The target is a NIPSNAP domain-containing protein from a Deltaproteobacteria bacterium.

Target sequence: MIYFVHEFDRRLEVSDVQMIEIYRALAEGWEKAWPSNRLLGFFSRRYGLGPDPQYMAIWEMPNFAAFDEWRGQWDRVKDFMQKPEDDFHNAVVHERGRVVEKLFP

Starting nanobody, numbered sequentially like the target: QVQLQESGGGLVQPGGSLRLSCAASGDYSIDDIMGWYRQAPGHQRELVAVKSNDRLTEYTESVKGRFTISRDNARKMVYLQMNSLKPEDTAVYYCNALHIGTRDDRLRIVHYWGQGTQVTVSS

Computed backbone of the complex, before any changes:
Amino acid sequence: MIYFVHEFDRRLEVSDVQMIEIYRALAEGWEKAWPSNRLLGFFSRRYGLGPDPQYMAIWEMPNFAAFDEWRGQWDRVKDFMQKPEDDFHNAVVHERGRVVEKLFP
Amino acid sequence: QVQLQESGGGLVQPGGSLRLSCAASGDYSIDDIMGWYRQAPGHQRELVAVKSNDRLTEYTESVKGRFTISRDNARKMVYLQMNSLKPEDTAVYYCNALHIGTRDDRLRIVHYWGQGTQVTVSS
Repeated sequence: MIYFVHEFDRRLEVSDVQMIEIYRALAEGWEKAWPSNRLLGFFSRRYGLGPDPQYMAIWEMPNFAAFDEWRGQWDRVKDFMQKPEDDFHNAVVHERGRVVEKLFP
Repeated sequence: QVQLQESGGGLVQPGGSLRLSCAASGDYSIDDIMGWYRQAPGHQRELVAVKSNDRLTEYTESVKGRFTISRDNARKMVYLQMNSLKPEDTAVYYCNALHIGTRDDRLRIVHYWGQGTQVTVSS
């Protein structure tokens, strides 16, 4: 198992409720397109404690090949993913990502 | 921009061996994930092997036990040792560097490709 950590902030004009709805639509689309990949959780920083960005999603996938397939097949999915992707990118700033390994439970 | 140049391809008989080399230059990062992909005529390009500088090493099932990926960061080289070659290994082999970064406040996941080197396995 490998994990993708996806982090970002919302734009000032985007409410917390809107950000949650936008990411839910994005995540539903990605899980439909790549059912071997699963959203483990979508988190928000609490009490202002910790560095930016405010939001963090953790994705679980079986191996690097699954991650690579996800990033390489936009044309297959763009008809239903274009809107969730556009809504997401119009709503966020400071977007970051990294692949990580779980060392123990 | 990172630049990748493959070498070491050729014609070999079934059961033979080849060693592919990939020289990296330009904006090569030690944190990039390096890999080998291959494309046979009429097929999509497929992952063969991938290696990070930490614990990631992964092979496609059809090459496990026969191929070995390695890196020499001092020389900015990546290698693919191919043993027990089969006709189904015939393809153009591409070196790849995968970069995960941020540009203009957006996540960028970018593959950089070499030009490819032909491997042909036939009697």

All structures and binding outcomes here are computational predictions, and none has been measured.

R106L+L107V, in the binder's CDR3, is expected to reduce affinity sharply. In the starting design, R106 rests against target H89, while L107 lies across target F4, E95, R96 and G97 and hydrogen-bonds to E95 through its backbone. The variant has no reliable predicted placement, so neither mutation can be singled out. The starting design remains the running best.

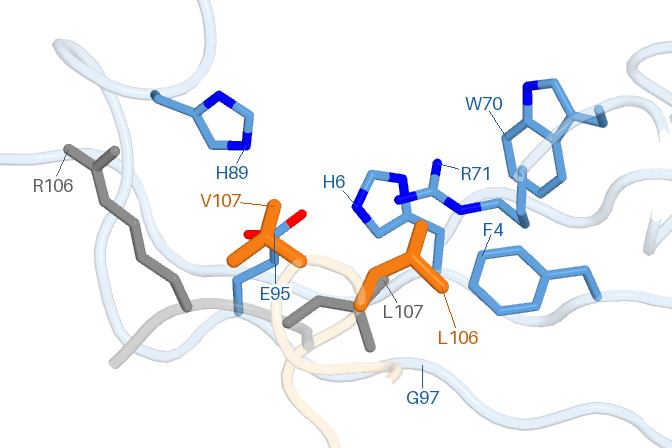
R106L+L107V laid onto the earlier pose near target F4, H89 and E95, with old side chains gray, new ones orange and target residues blue. The close-ups each come from a single predicted structure, whose polar contacts are dashed; only those that persist from model to model count as bonds in the text.

L98Y+L107H also brings a large predicted loss. Both CDR3 leucines make nonpolar contacts, L98 with target F64 and L107 with the patch around target F4. More polar rings may suit these surfaces poorly, but the modelled complex is too uncertain to say.

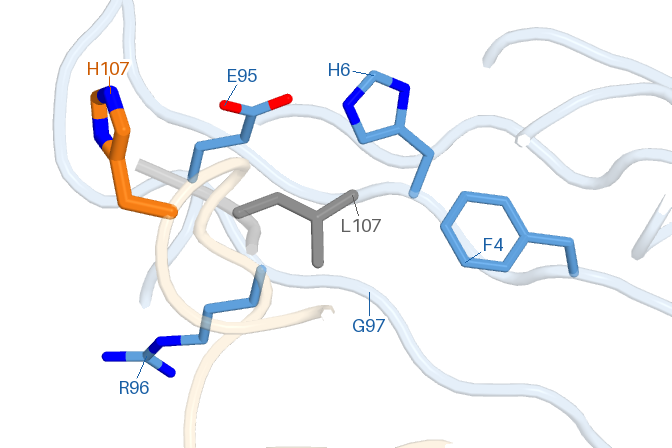
L107H laid onto the earlier pose beside target F4, E95, R96 and G97.

T102S+D105N, in CDR3, is expected to enhance affinity. Serine keeps threonine's hydrogen bond to the backbone of target E95. N105, like aspartate, sits against target V93 and H94 and bonds to the backbone of H94 and E95, while binder I100 loses contact with target F67. These small shifts do not explain the gain. Both mutations enter the running best.

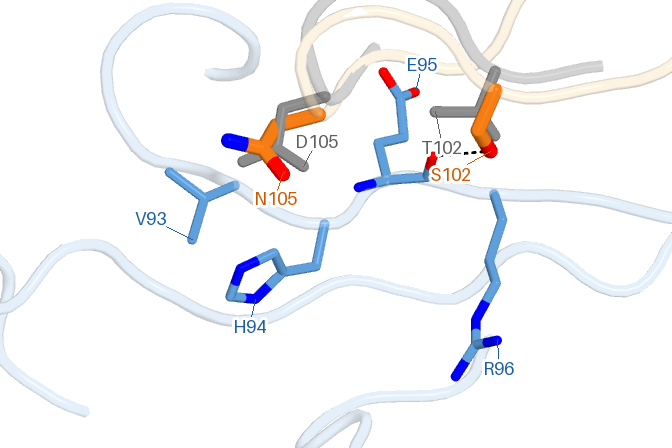
T102S+D105N beside target V93, H94, E95 and R96.

With R106V, computed binding goes down. In the running best, this arginine hydrogen-bonds to target H89 and forms a salt bridge with target E95. Valine only grazes E95, and the salt bridge from binder R55 to target E101 also disappears. Reach and positive charge probably both help at 106, so arginine stays.

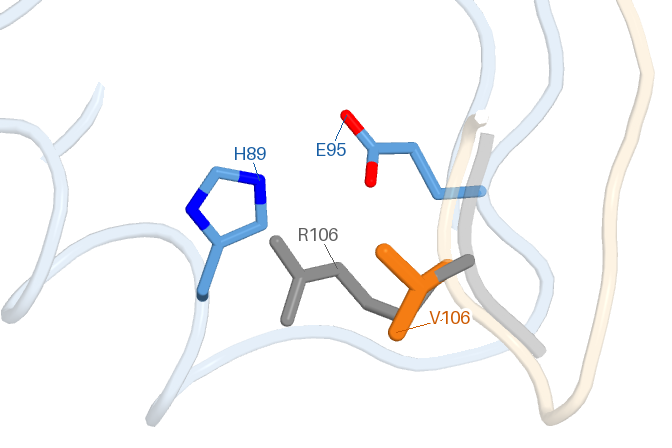
R106V with target H89 and E95.

I33F, in CDR1, scores above the running best. Isoleucine touches only target F64, whereas phenylalanine also reaches target V99, and binder I100 regains its contact with target F67. The larger ring plausibly covers more of this hydrophobic surface. F33 is carried forward.

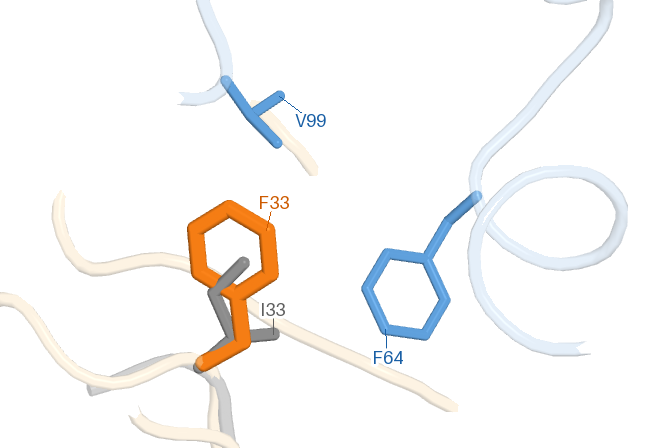
I33F with target F64 and V99.

F33V+N105I is predicted to destabilize the complex severely. Valine shrinks the binder side chain that spans target F64 and V99, and isoleucine replaces a small polar residue where CDR3 bonds to the backbone of target H94 and E95. Either change could matter, and no dependable pose emerges to separate them.

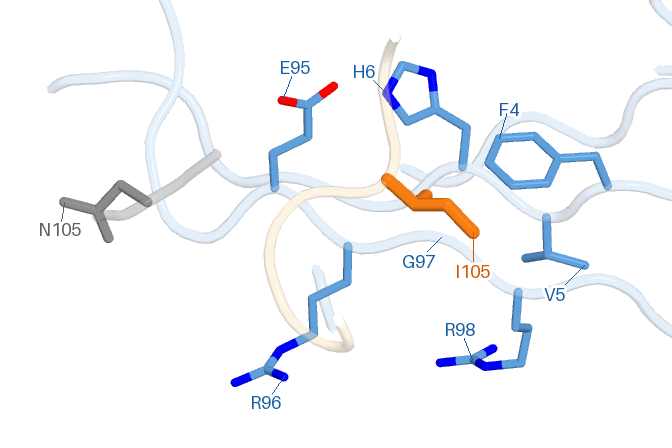
N105I laid onto the earlier pose near target F4, H6 and E95 through R98.

F33S+I109T leaves computed binding about level. S33 loses target V99 and hardly reaches F64. In CDR3, T109 gives up isoleucine's contacts with target F4 and F67 but adds a hydrogen bond to target R71. Binder L107 also picks up R71, and binder L56 shifts from target F64 to E101. The new contacts may offset the lost ones, so the ring at 33 appears helpful without being essential. The running best is unchanged.

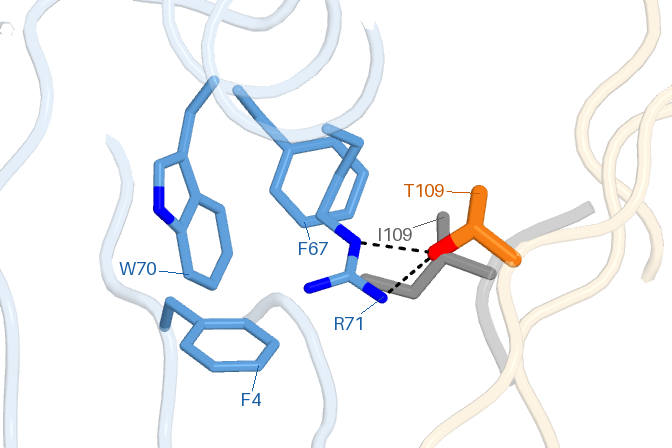
I109T among target F4, F67, W70 and R71.

I109D gives a predicted loss. Aspartate forms a salt bridge with target R71 but leaves target F4 and F67, while binder L47 loses target F64 and binder L98 loses F67. Since neutral threonine was tolerated in the paired variant, the extra cost may come from placing a charge beside aromatic rings. A new salt bridge need not improve a design.

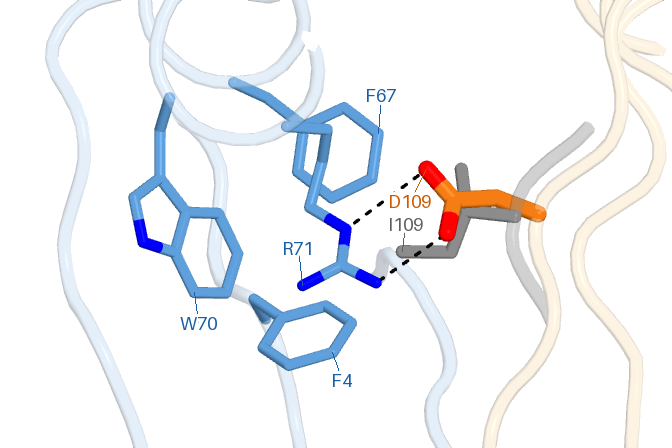
I109D among target F4, F67, W70 and R71.

N105D+H111L is predicted to stabilize the complex. Position 105 returns to aspartate, still against target V93 and backbone-bonded to E95. Farther along CDR3, H111's hydrogen bond to target D68 gives way to leucine contacts with target F67, D68 and R71. The binder's framework adjusts too: R45 gains a salt bridge to D68, Y37 trades its D68 hydrogen bond for contact with target A65, and L47 moves from target F64 and A65 to N63. Broader packing by L111 is a plausible cause, though the mutation is not tested alone. This variant becomes the running best.

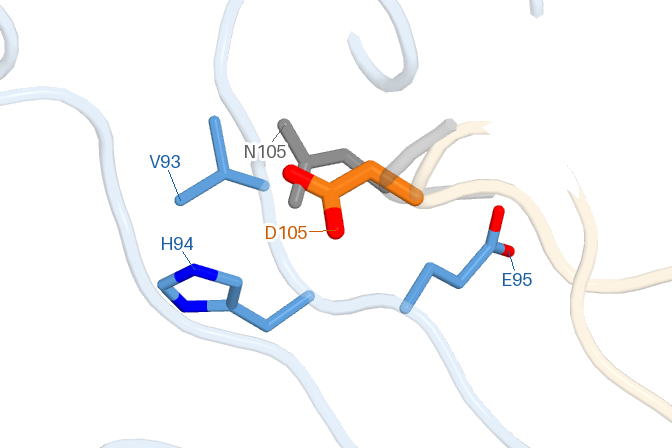
N105D beside target V93, H94 and E95.

I100S+I109V scores far below the running best. Both CDR3 isoleucines contact target F4 and F67, and I100 also touches target G97. Trimming both probably leaves this hydrophobic patch underfilled, although the variant's position on the target cannot be predicted with confidence.

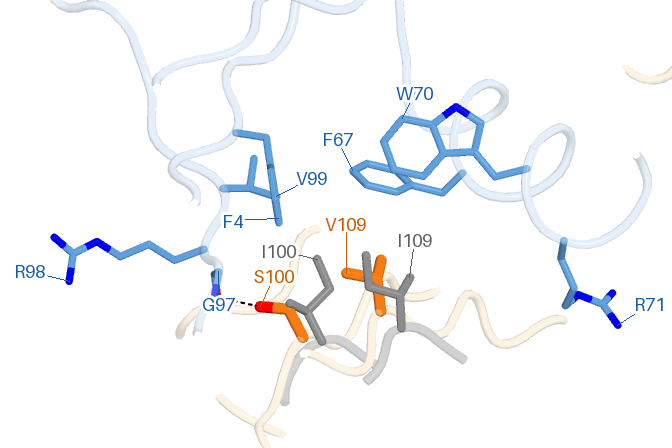
I100S+I109V near target F4, F67, R71 and G97.

Computed binding goes down steeply with N53S+R55G, in CDR2. Position 53 has no consistent target contact before or after, but glycine at 55 removes the salt bridge to target E101. Binder R45 also loses its pairing with target D68, and binder L56 leaves target F64. The missing arginine is the likelier cause, perhaps compounded by a more flexible loop.

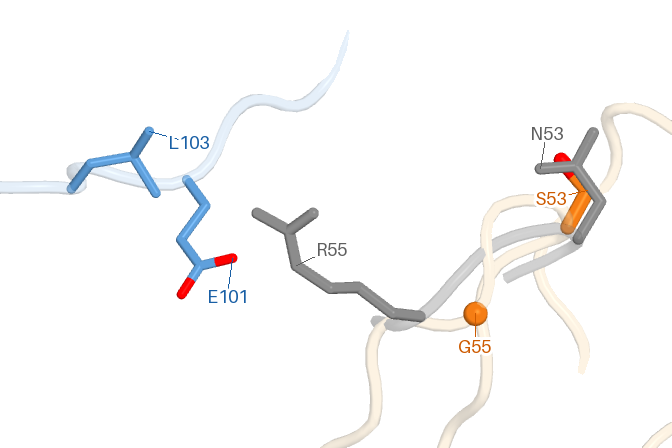
N53S+R55G with target E101 and L103.

V50F+E58N, also in CDR2, is expected to reduce affinity. Phenylalanine meets target F64 just as valine does, with no new partner. N58 loses both glutamate's contact with target N63 and its hydrogen bond to the F64 backbone, and binder L111 slips off target F67. The shorter side chain at 58 may fall short, though crowding at 50 could also contribute.

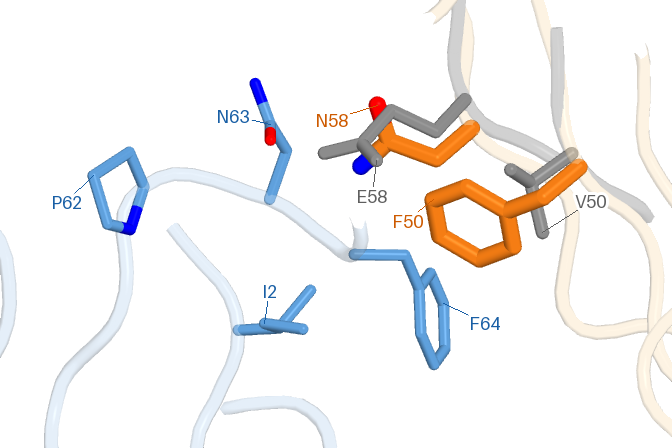
V50F+E58N near target P62, N63 and F64.

L107Y produces a large predicted loss. Leucine fits between target F4 and the strand segment around R96 and G97, whereas the tyrosine variant settles into no convincing arrangement. This single mutation shows how sensitive the position is, perhaps because a long, rigid ring cannot fit.

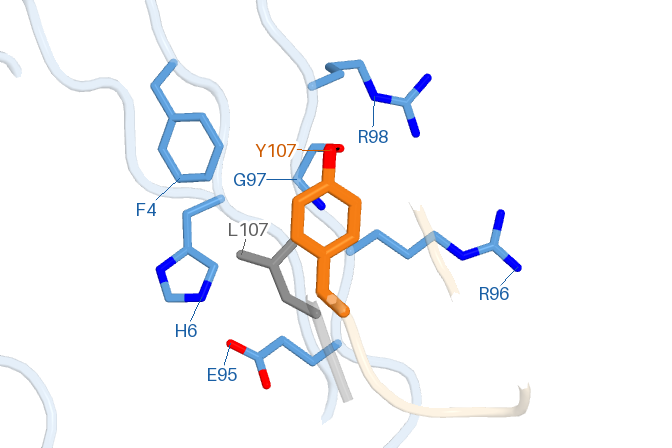
L107Y laid onto the earlier pose beside target F4, H6 and E95 through R98.

L107V is also predicted to destabilize the complex greatly. Valine keeps the backbone hydrogen bond to target E95 and the contacts with E95 and R96, but no longer reaches target F4 or G97. Binder I100 loses F4 as well. Hydrophobicity alone seems insufficient without leucine's length, and this mutation could account for much of the earlier R106L+L107V result.

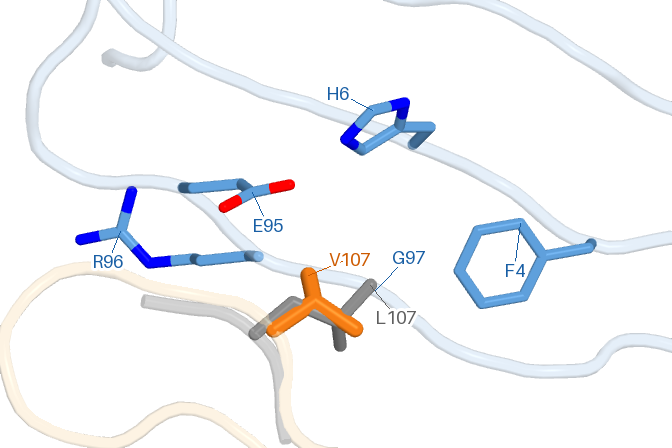
L107V beside target F4, H6, E95, R96 and G97.

S102Q makes essentially no difference to predicted affinity. Glutamine hydrogen-bonds to the backbone of target E95, as serine and the original threonine do. This position seems to accept polar side chains of different lengths. The running best keeps serine.

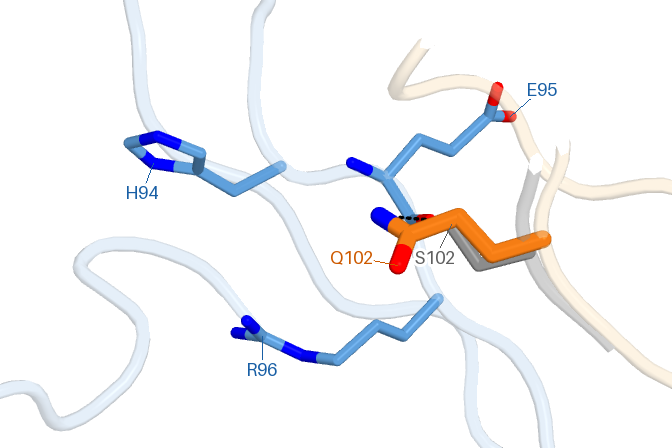
S102Q beside target H94, E95 and R96.

With V50I+R55A, computed binding goes down. I50 preserves the contact with target F64, but A55 cannot pair with target E101. In the framework, Y37 shifts from target A65 to D68 and L47 from target N63 to F64. A second loss on removing R55 supports a role for its salt bridge, though each came with another mutation.

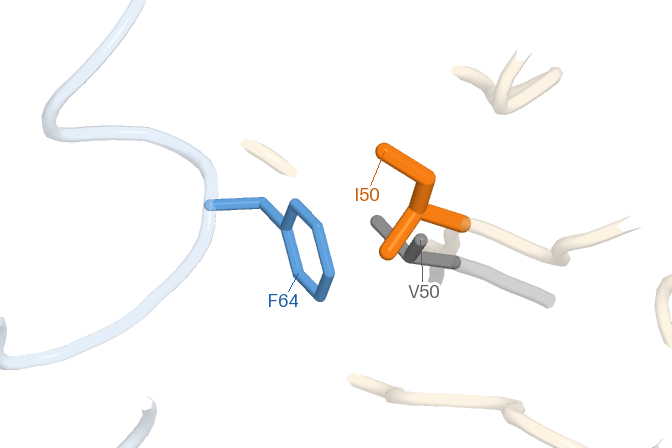
V50I against target F64.

L107D is expected to reduce affinity drastically. It puts a short, negative side chain where leucine covers target F4 and lies against the acidic E95. Lost packing and an unfavorable charge are reasonable suspects, but the prediction offers no trustworthy pose to check.

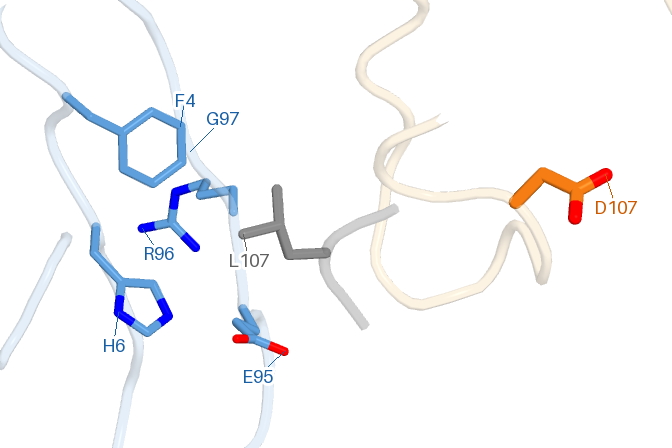
L107D laid onto the earlier pose beside target F4, E95, R96 and G97.

I109L scores below the running best. Leucine retains target F67 and gains W70, but loses target F4 and the backbone hydrogen bond to R71. Binder Y37 also leaves target A65. The two side chains are the same size, so branching probably matters. Threonine, tolerated here earlier, branches next to the backbone as isoleucine does, while leucine and aspartate do not.

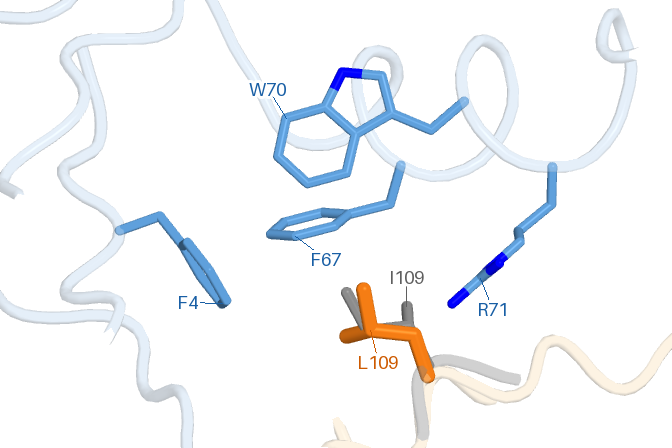
I109L among target F4, F67, W70 and R71.

R55P+L107K gives a large predicted loss. Proline removes the charge that pairs with target E101, and lysine brings a charge to leucine's site beside target F4. No credible pose is found, and earlier variants make both changes suspect.

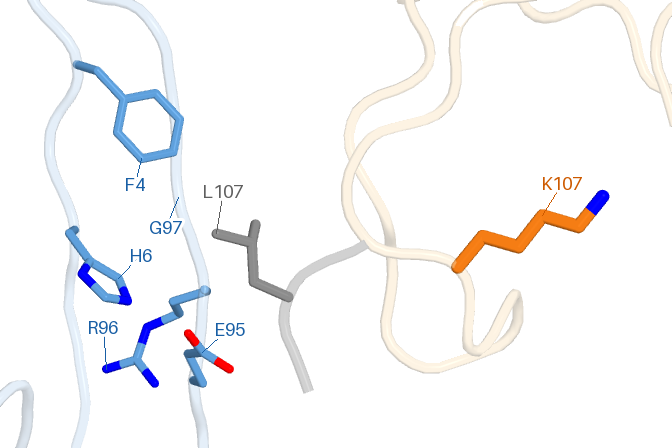
L107K laid onto the earlier pose beside target F4, E95, R96 and G97.

The best design overall is the one reached with N105D+H111L. It differs from the start by I33F+T102S+H111L, since position 105 has reverted. Its predicted binding is far better than that of the starting design, and its modelled interface is moderately confident.

Final nanobody: QVQLQESGGGLVQPGGSLRLSCAASGDYSIDDFMGWYRQAPGHQRELVAVKSNDRLTEYTESVKGRFTISRDNARKMVYLQMNSLKPEDTAVYYCNALHIGSRDDRLRIVLYWGQGTQVTVSS

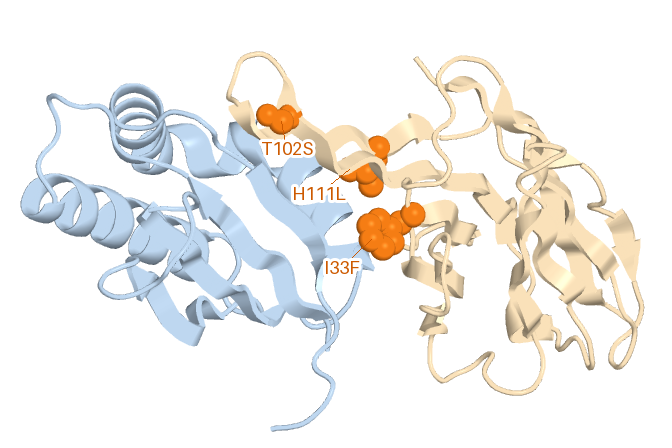
The final complex, with the target pale blue, the binder pale orange and side chains that differ from the start as orange spheres.

The predictions favor a binder that covers the target's hydrophobic F4, F64 and F67 with well-fitted side chains. Binder L107 is the clearest requirement, as every variant replacing it loses heavily. Isoleucines at binder 100 and 109 cover target F4 and F67, and leucine at 111 extends the contact along the helix carrying F67, D68 and R71. Around target F64, the favored binder residues are phenylalanine at 33, which also reaches target V99, with V50, L56 and L98.

Around this core, the predictions favor binder R55 opposite target E101, R106 by target H89, and E58 bonding to the backbone of target F64. They also favor a hydrogen-bonding side chain at binder 102 and aspartate or asparagine at 105, holding CDR3 against target V93 through E95. They argue against smaller, aromatic or charged residues at 107, aspartate or leucine at 109, trimming 100 and 109 together, and removing either R55 or R106.